Tuning a nanobody against a Treponema HRDC domain-containing protein

The target is an HRDC domain-containing protein from Treponema: MRISHKLPVCPDRLLYEAIKDWRRYAVEEENVPPYVIFGDRTIEDLILRKPRTVRELLNVFGIGEIKAEKFGSALLRLVEDAGR

The starting nanobody, numbered sequentially along its chain, is: EVQLVESGGGLVQPGGSLRLSCAASGVTSSSNTMGWFRQAPGKGREFVATHFSGRKGSRTNYADSVKGRFTISRDNAGNSVYLQMNSLRAEDTAVYYCLFFDFYNKYTGAPADYWGQGTQVTVSS

All structures and binding outcomes here are model predictions, and experiments might show something different.

Trial 1 mutates the nanobody from R to I at position 55, F to T at position 103 and P to R at position 111. Predicted affinity is far lower, and no reliable pose emerges. The original side chains meet the target's E28 and E29 and its hydrophobic W22, Y25 and L78, so several anchors probably go at once.

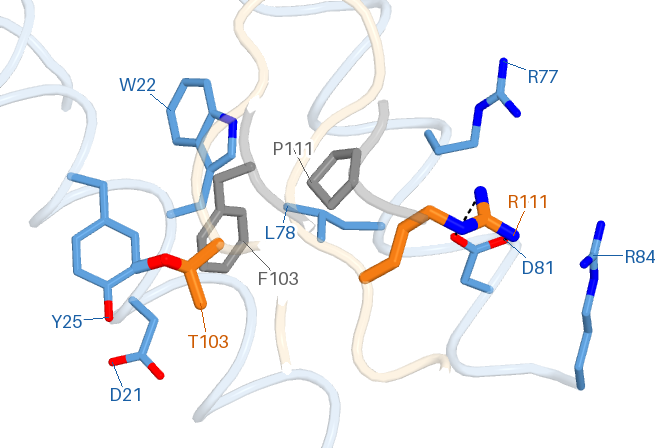
F to T at 103 and P to R at 111, old side chains gray and new orange, with target W22, Y25 and L78 in blue. Dashes in these pictures mark polar contacts in a single prediction; only those that persist from model to model count as bonds in the text.

Trial 2 tries L to Q at position 99, Y to R at position 107, P to H at position 111 and D to Y at position 113. It outperforms the start in silico and becomes the working design. The pose shifts, and where the aspartate met only the target's like-charged D81, the tyrosine also reaches L14, A18, L78 and A82. That may outweigh the contacts fading at the other three positions.

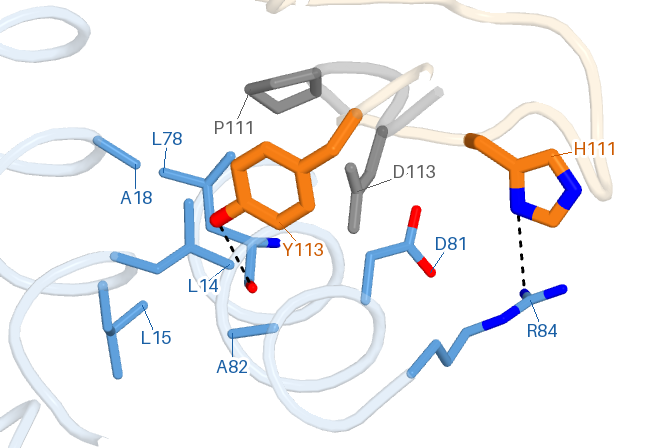
D to Y at 113 and P to H at 111, near target L14, L78 and D81.

Trial 3 combines T to S at position 33, F to W at position 101, Y to F at position 104 and Y to K at position 113. It ranks far lower, with no dependable pose. Lysine may suit the tyrosine's largely hydrophobic site poorly, and tryptophan may crowd the target's A18.

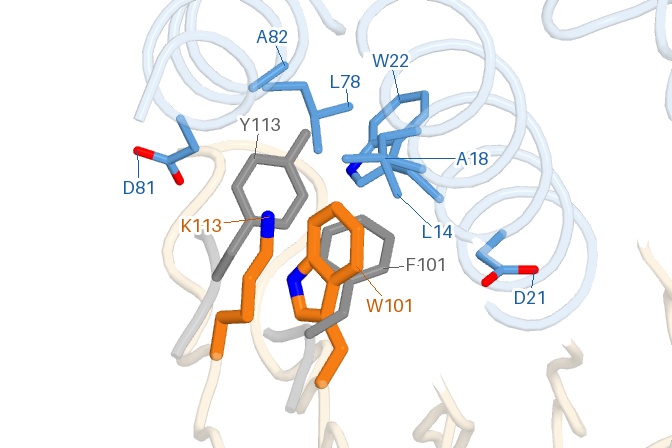
Y to K at 113 and F to W at 101, beside target A18, W22 and L78.

Trial 4 makes Y to R at position 104, H to P at position 111 and Y to I at position 113. Predicted affinity is higher, and all three carry forward. Histidine only grazed the target, whereas the restored proline rests against its W22, A74, R77 and L78. This nonpolar fit plausibly offsets lighter contact at the other two positions.

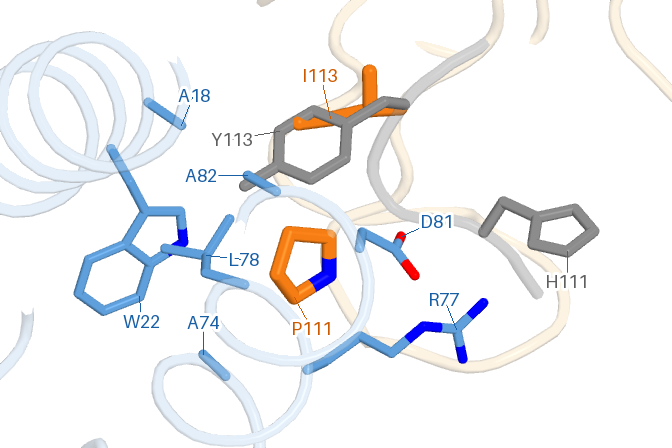
Y to I at 113 and H to P at 111, with target W22, A74 and L78.

Trial 5 brings T to V at position 50, F to L at position 103, A to L at position 110 and P to S at position 111. It scores far below the working design and cannot be placed reliably. Small, polar serine is probably a poor substitute for proline against the target's W22 and L78, though no mutation is tested alone.

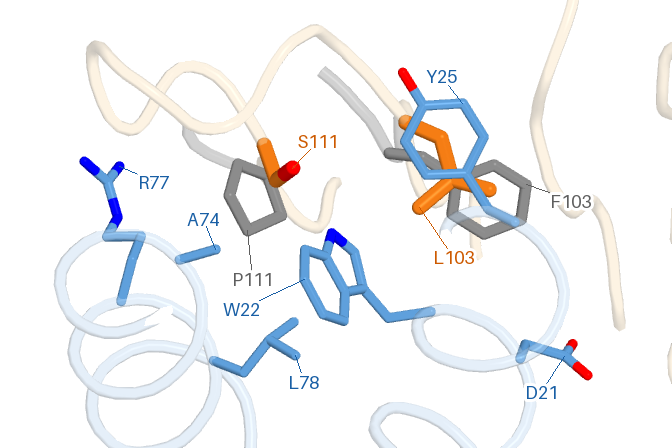
F to L at 103 and P to S at 111, overlaid on the earlier pose by target W22 and L78.

Trial 6 tests T to S at position 33, R to Y at position 55 and I to T at position 113. The variant underperforms in silico. Serine keeps the hydrogen bond to the target's D21, and tyrosine keeps those to E28, but the arginine's salt bridge to E29 disappears, a likely cost.

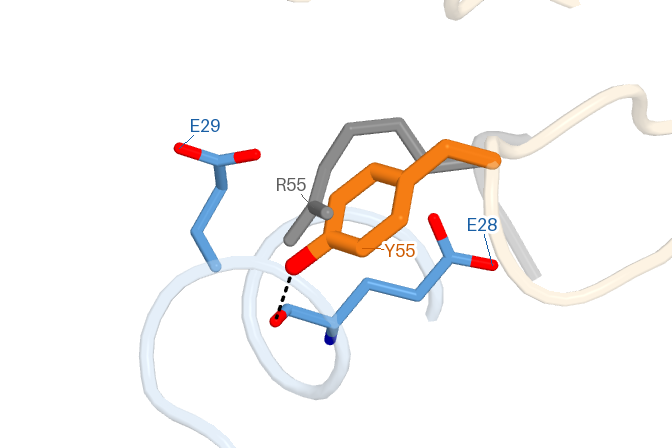
R to Y at 55, next to target E28 and E29.

Trial 7 introduces Q to L at position 99, F to L at position 101, K to R at position 106 and R to Y at position 107. Predicted affinity is about the same, so the working design stays. New contact with the target's L14 and a salt bridge to E30 may balance the phenylalanine's lost contacts with D21, W22 and L78.

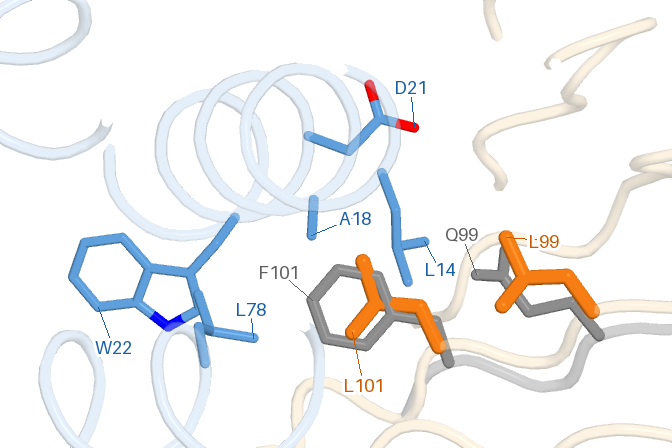
F to L at 101 and Q to L at 99, among target L14, A18 and W22.

Trial 8 changes S to N at position 31, T to M at position 33 and R to P at position 59. The result ranks far lower. Methionine touches the target's D21 but lacks threonine's hydrogen-bonding hydroxyl. The nanobody framework also loses contacts with target R13 and E17, suggesting a wider disturbance.

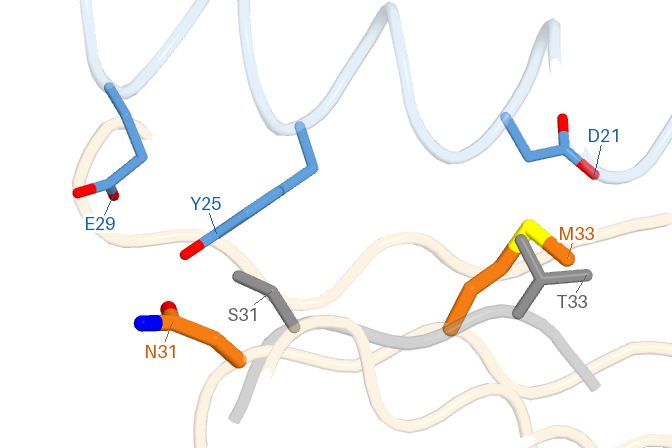
S to N at 31 and T to M at 33, facing target D21 and Y25.

Trial 9 takes T to N at position 33, F to M at position 103 and A to K at position 112. Predicted affinity is lower. The first two keep their partners, but lysine lands near the target's R77, where like charges may repel. The nanobody's F52 also loses touch with target D21 and R24.

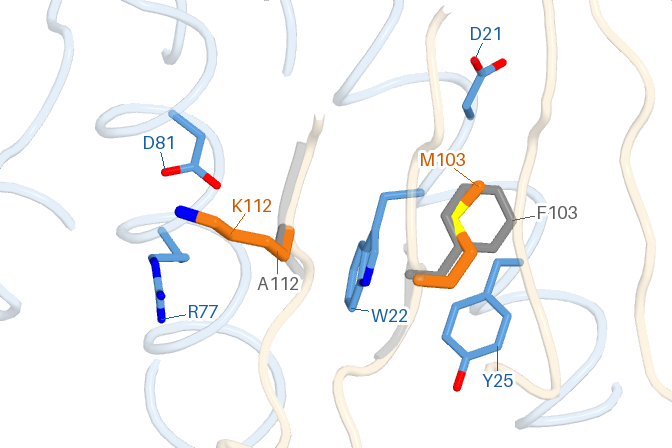
F to M at 103 and A to K at 112, with target W22, Y25 and R77.

Trial 10 joins S to P at position 31, R to Y at position 55, F to N at position 103 and P to T at position 111. It underperforms badly in silico, leaving no trustworthy pose. As in trial 1, polar side chains replace two nonpolar partners of the target's W22, which probably undermines that patch.

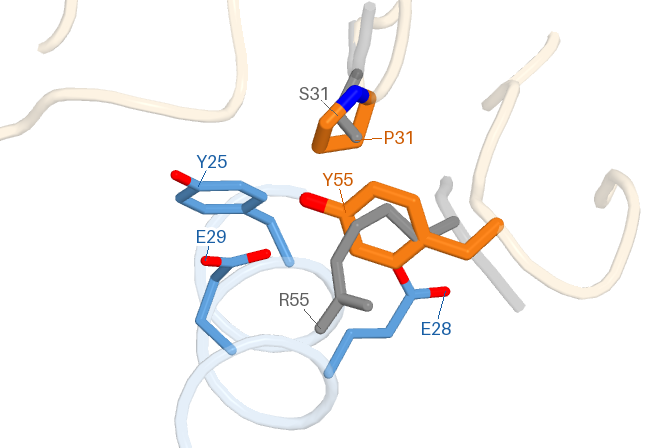
R to Y at 55 and S to P at 31, overlaid on the earlier pose by target Y25, E28 and E29.

Trial 11 makes R to H at position 55, G to N at position 57, F to Y at position 103 and P to I at position 111. It scores far below the working design. The pose moves, the salt bridge to the target's E29 goes, and nanobody positions 101 and 111 both lose target W22. Being nonpolar may not be enough to replace the proline.

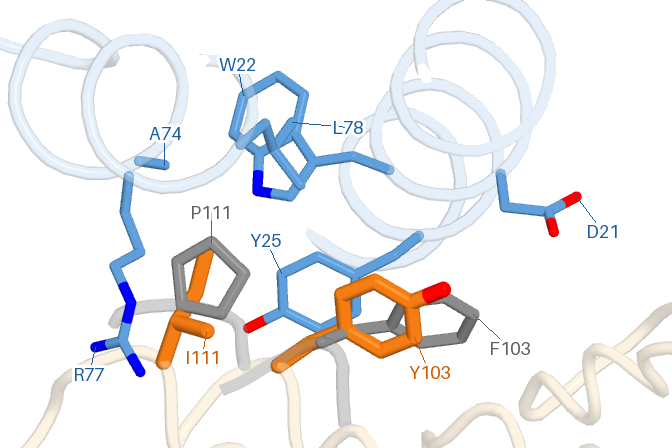
P to I at 111 and F to Y at 103, around target W22, Y25 and L78.

Trial 12 tries T to V at position 50, A to P at positions 110 and 112, and I to L at position 113. Predicted affinity is far lower, with no convincing pose. The replaced residues only brushed the target, so lost contacts explain little. Three consecutive prolines may distort the nanobody's CDR3 loop.

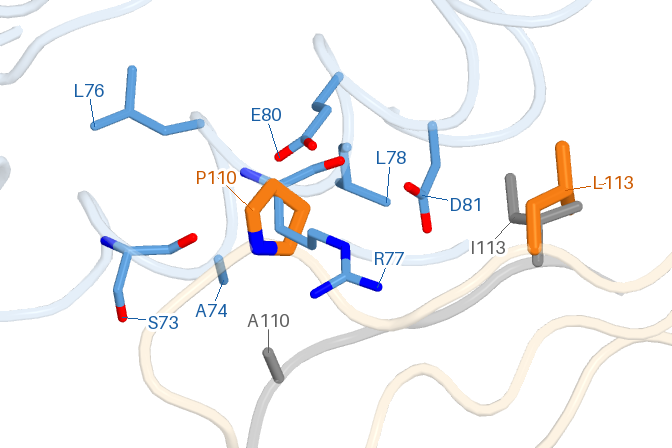
I to L at 113 and A to P at 110, overlaid on the earlier pose by target R77 and D81.

Trial 13 combines R to L at position 55, K to R at position 56, F to L at position 103 and I to F at position 113. This one ranks lower. The new phenylalanine makes broad contact, but that apparently cannot repay losing the salt bridge to the target's E29, the hydrogen bond to N31 and some packing against W22.

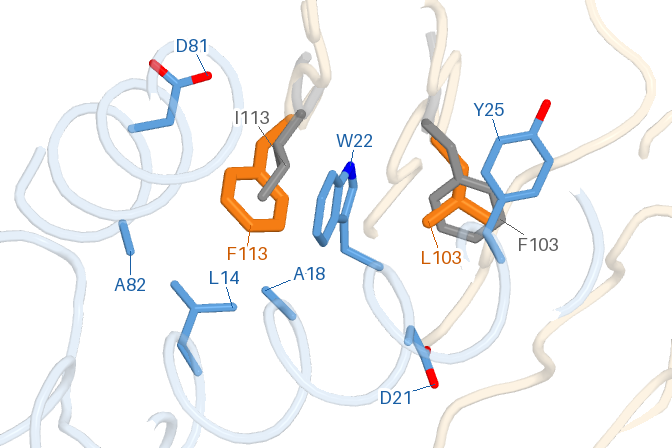
I to F at 113 and F to L at 103, near target A18, W22 and D81.

Trial 14 tests F to L at position 52, G to K at position 54, F to N at position 101 and I to K at position 113. It ranks far lower, and its placement is uncertain. The two phenylalanines covered much of the target helix from A18 to E28, and smaller or polar replacements may leave it poorly matched.

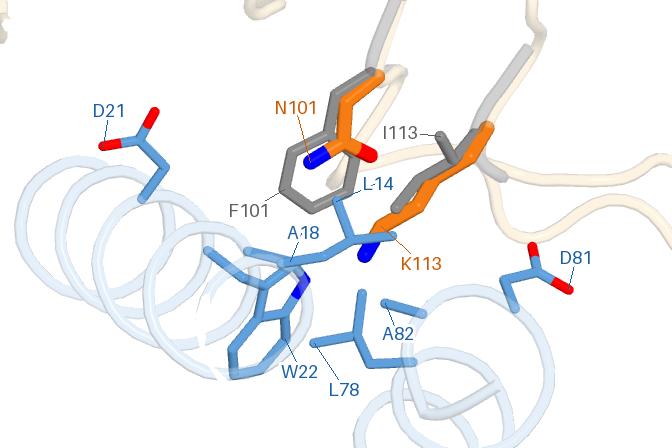
F to N at 101 and I to K at 113, overlaid on the earlier pose by target A18, W22 and L78.

Trial 15 brings S to R at position 31, F to Y at position 52, R to L at position 104 and A to G at position 110. It scores roughly level with the working design and is not kept. The new arginine forms a salt bridge with the target's E29, while tyrosine preserves the ring's packing and adds hydrogen bonds. These contacts do not explain the unchanged ranking.

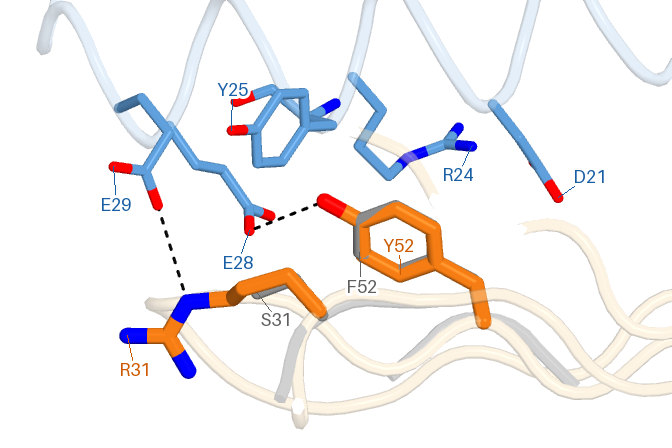
F to Y at 52 and S to R at 31, beside target Y25, E28 and E29.

Trial 16 introduces G to S at position 57, F to I at position 101, F to L at position 103 and A to T at position 110. It outperforms the working design in silico and replaces it. Where glycine and alanine made glancing contact, serine hydrogen-bonds to the target's E28 and threonine lies against S73, A74 and R77. Isoleucine and leucine cover less than the rings did but still hold target A18, W22 and Y25, so the gain may come from the edges.

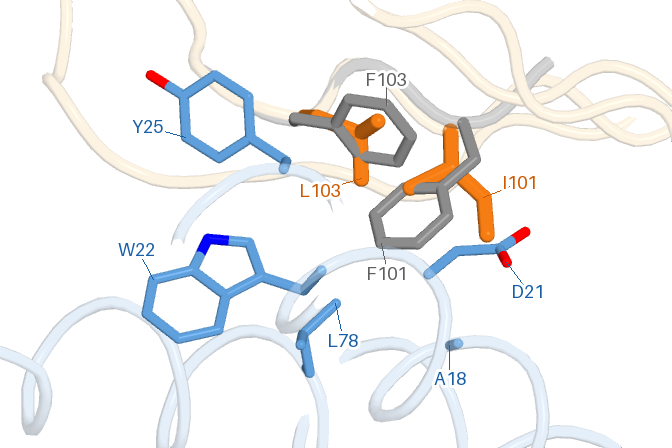
F to L at 103 and F to I at 101, with target A18, W22 and Y25.

Trial 17 changes K to S at position 56, R to Y at position 104, P to L at position 111 and I to F at position 113. Predicted affinity is far lower. Leucine keeps the proline's partners, yet the neighbouring nanobody T110 loses target S73 and A74, hinting that proline also shapes the loop. The hydrogen bond to the target's N31 goes too.

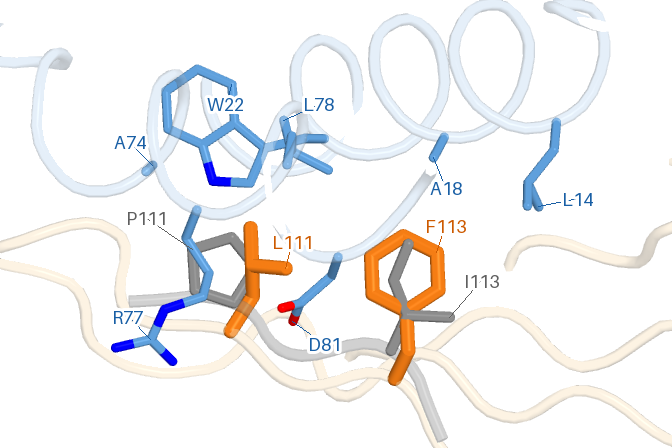
P to L at 111 and I to F at 113, among target W22, L78 and D81.

Trial 18 makes F to V at position 52, S to N at position 57, R to L at position 59 and R to T at position 104. It scores far below the working design. Valine reaches the target's D21 but no longer R24 or Y25, and several hydrogen bonds to E28 vanish along with one to E17. The CDR2 loop seems to loosen.

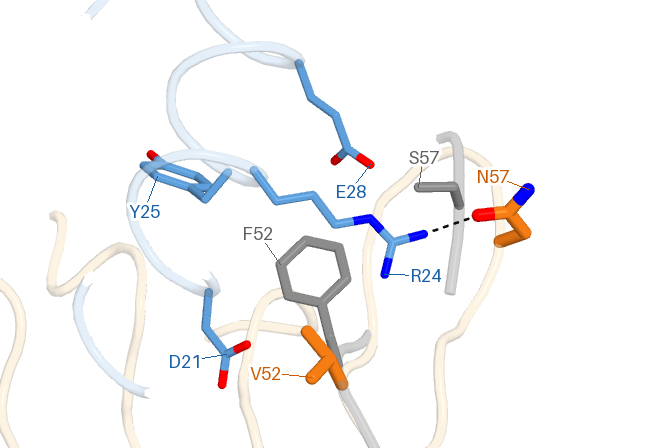
F to V at 52 and S to N at 57, facing target R24, Y25 and E28.

The best design overall comes from trial 16, includes the surviving mutations of trials 2 and 4, and ranks far higher than the start: EVQLVESGGGLVQPGGSLRLSCAASGVTSSSNTMGWFRQAPGKGREFVATHFSGRKSSRTNYADSVKGRFTISRDNAGNSVYLQMNSLRAEDTAVYYCQFIDLRNKRTGTPAIYWGQGTQVTVSS

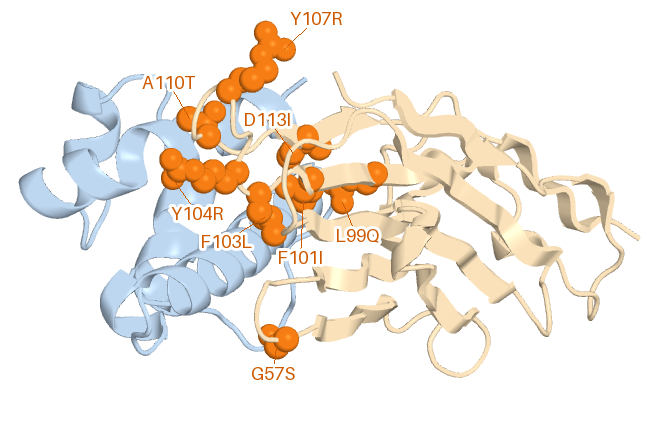
The final complex, with the target pale blue, the nanobody pale orange and side chains that differ from the start as orange spheres.

Because mutations come in groups, what this target wants has to be inferred. The predictions favor nonpolar cover for its A18, W22, Y25 and L78, supplied by the nanobody's I101, L103, P111 and I113. Aromatic rings are optional at 101 and 103, although leucine at 103 also appears in losing variants, so context matters. Proline looks preferred at 111, since only one variant replacing it ranks higher, and the next gain restores it. Beside it, threonine at 110 extends contact to the target's S73.

Along the target's acidic residues, the predictions favor hydrogen bonds and complementary charge: nanobody T33 for target D21, N61 for target E17, the backbone of positions 55 to 57 and a serine at 57 for target E28, and R55 for target E29. They also favor an aromatic ring at nanobody position 52, spanning the target's D21, R24 and Y25.

They disfavor combinations that put small polar residues at nanobody positions 101 or 103, lysine at 112 or 113, or extra prolines around 111, as well as those that shrink the side chain at 52 or replace T33, R55 or R59.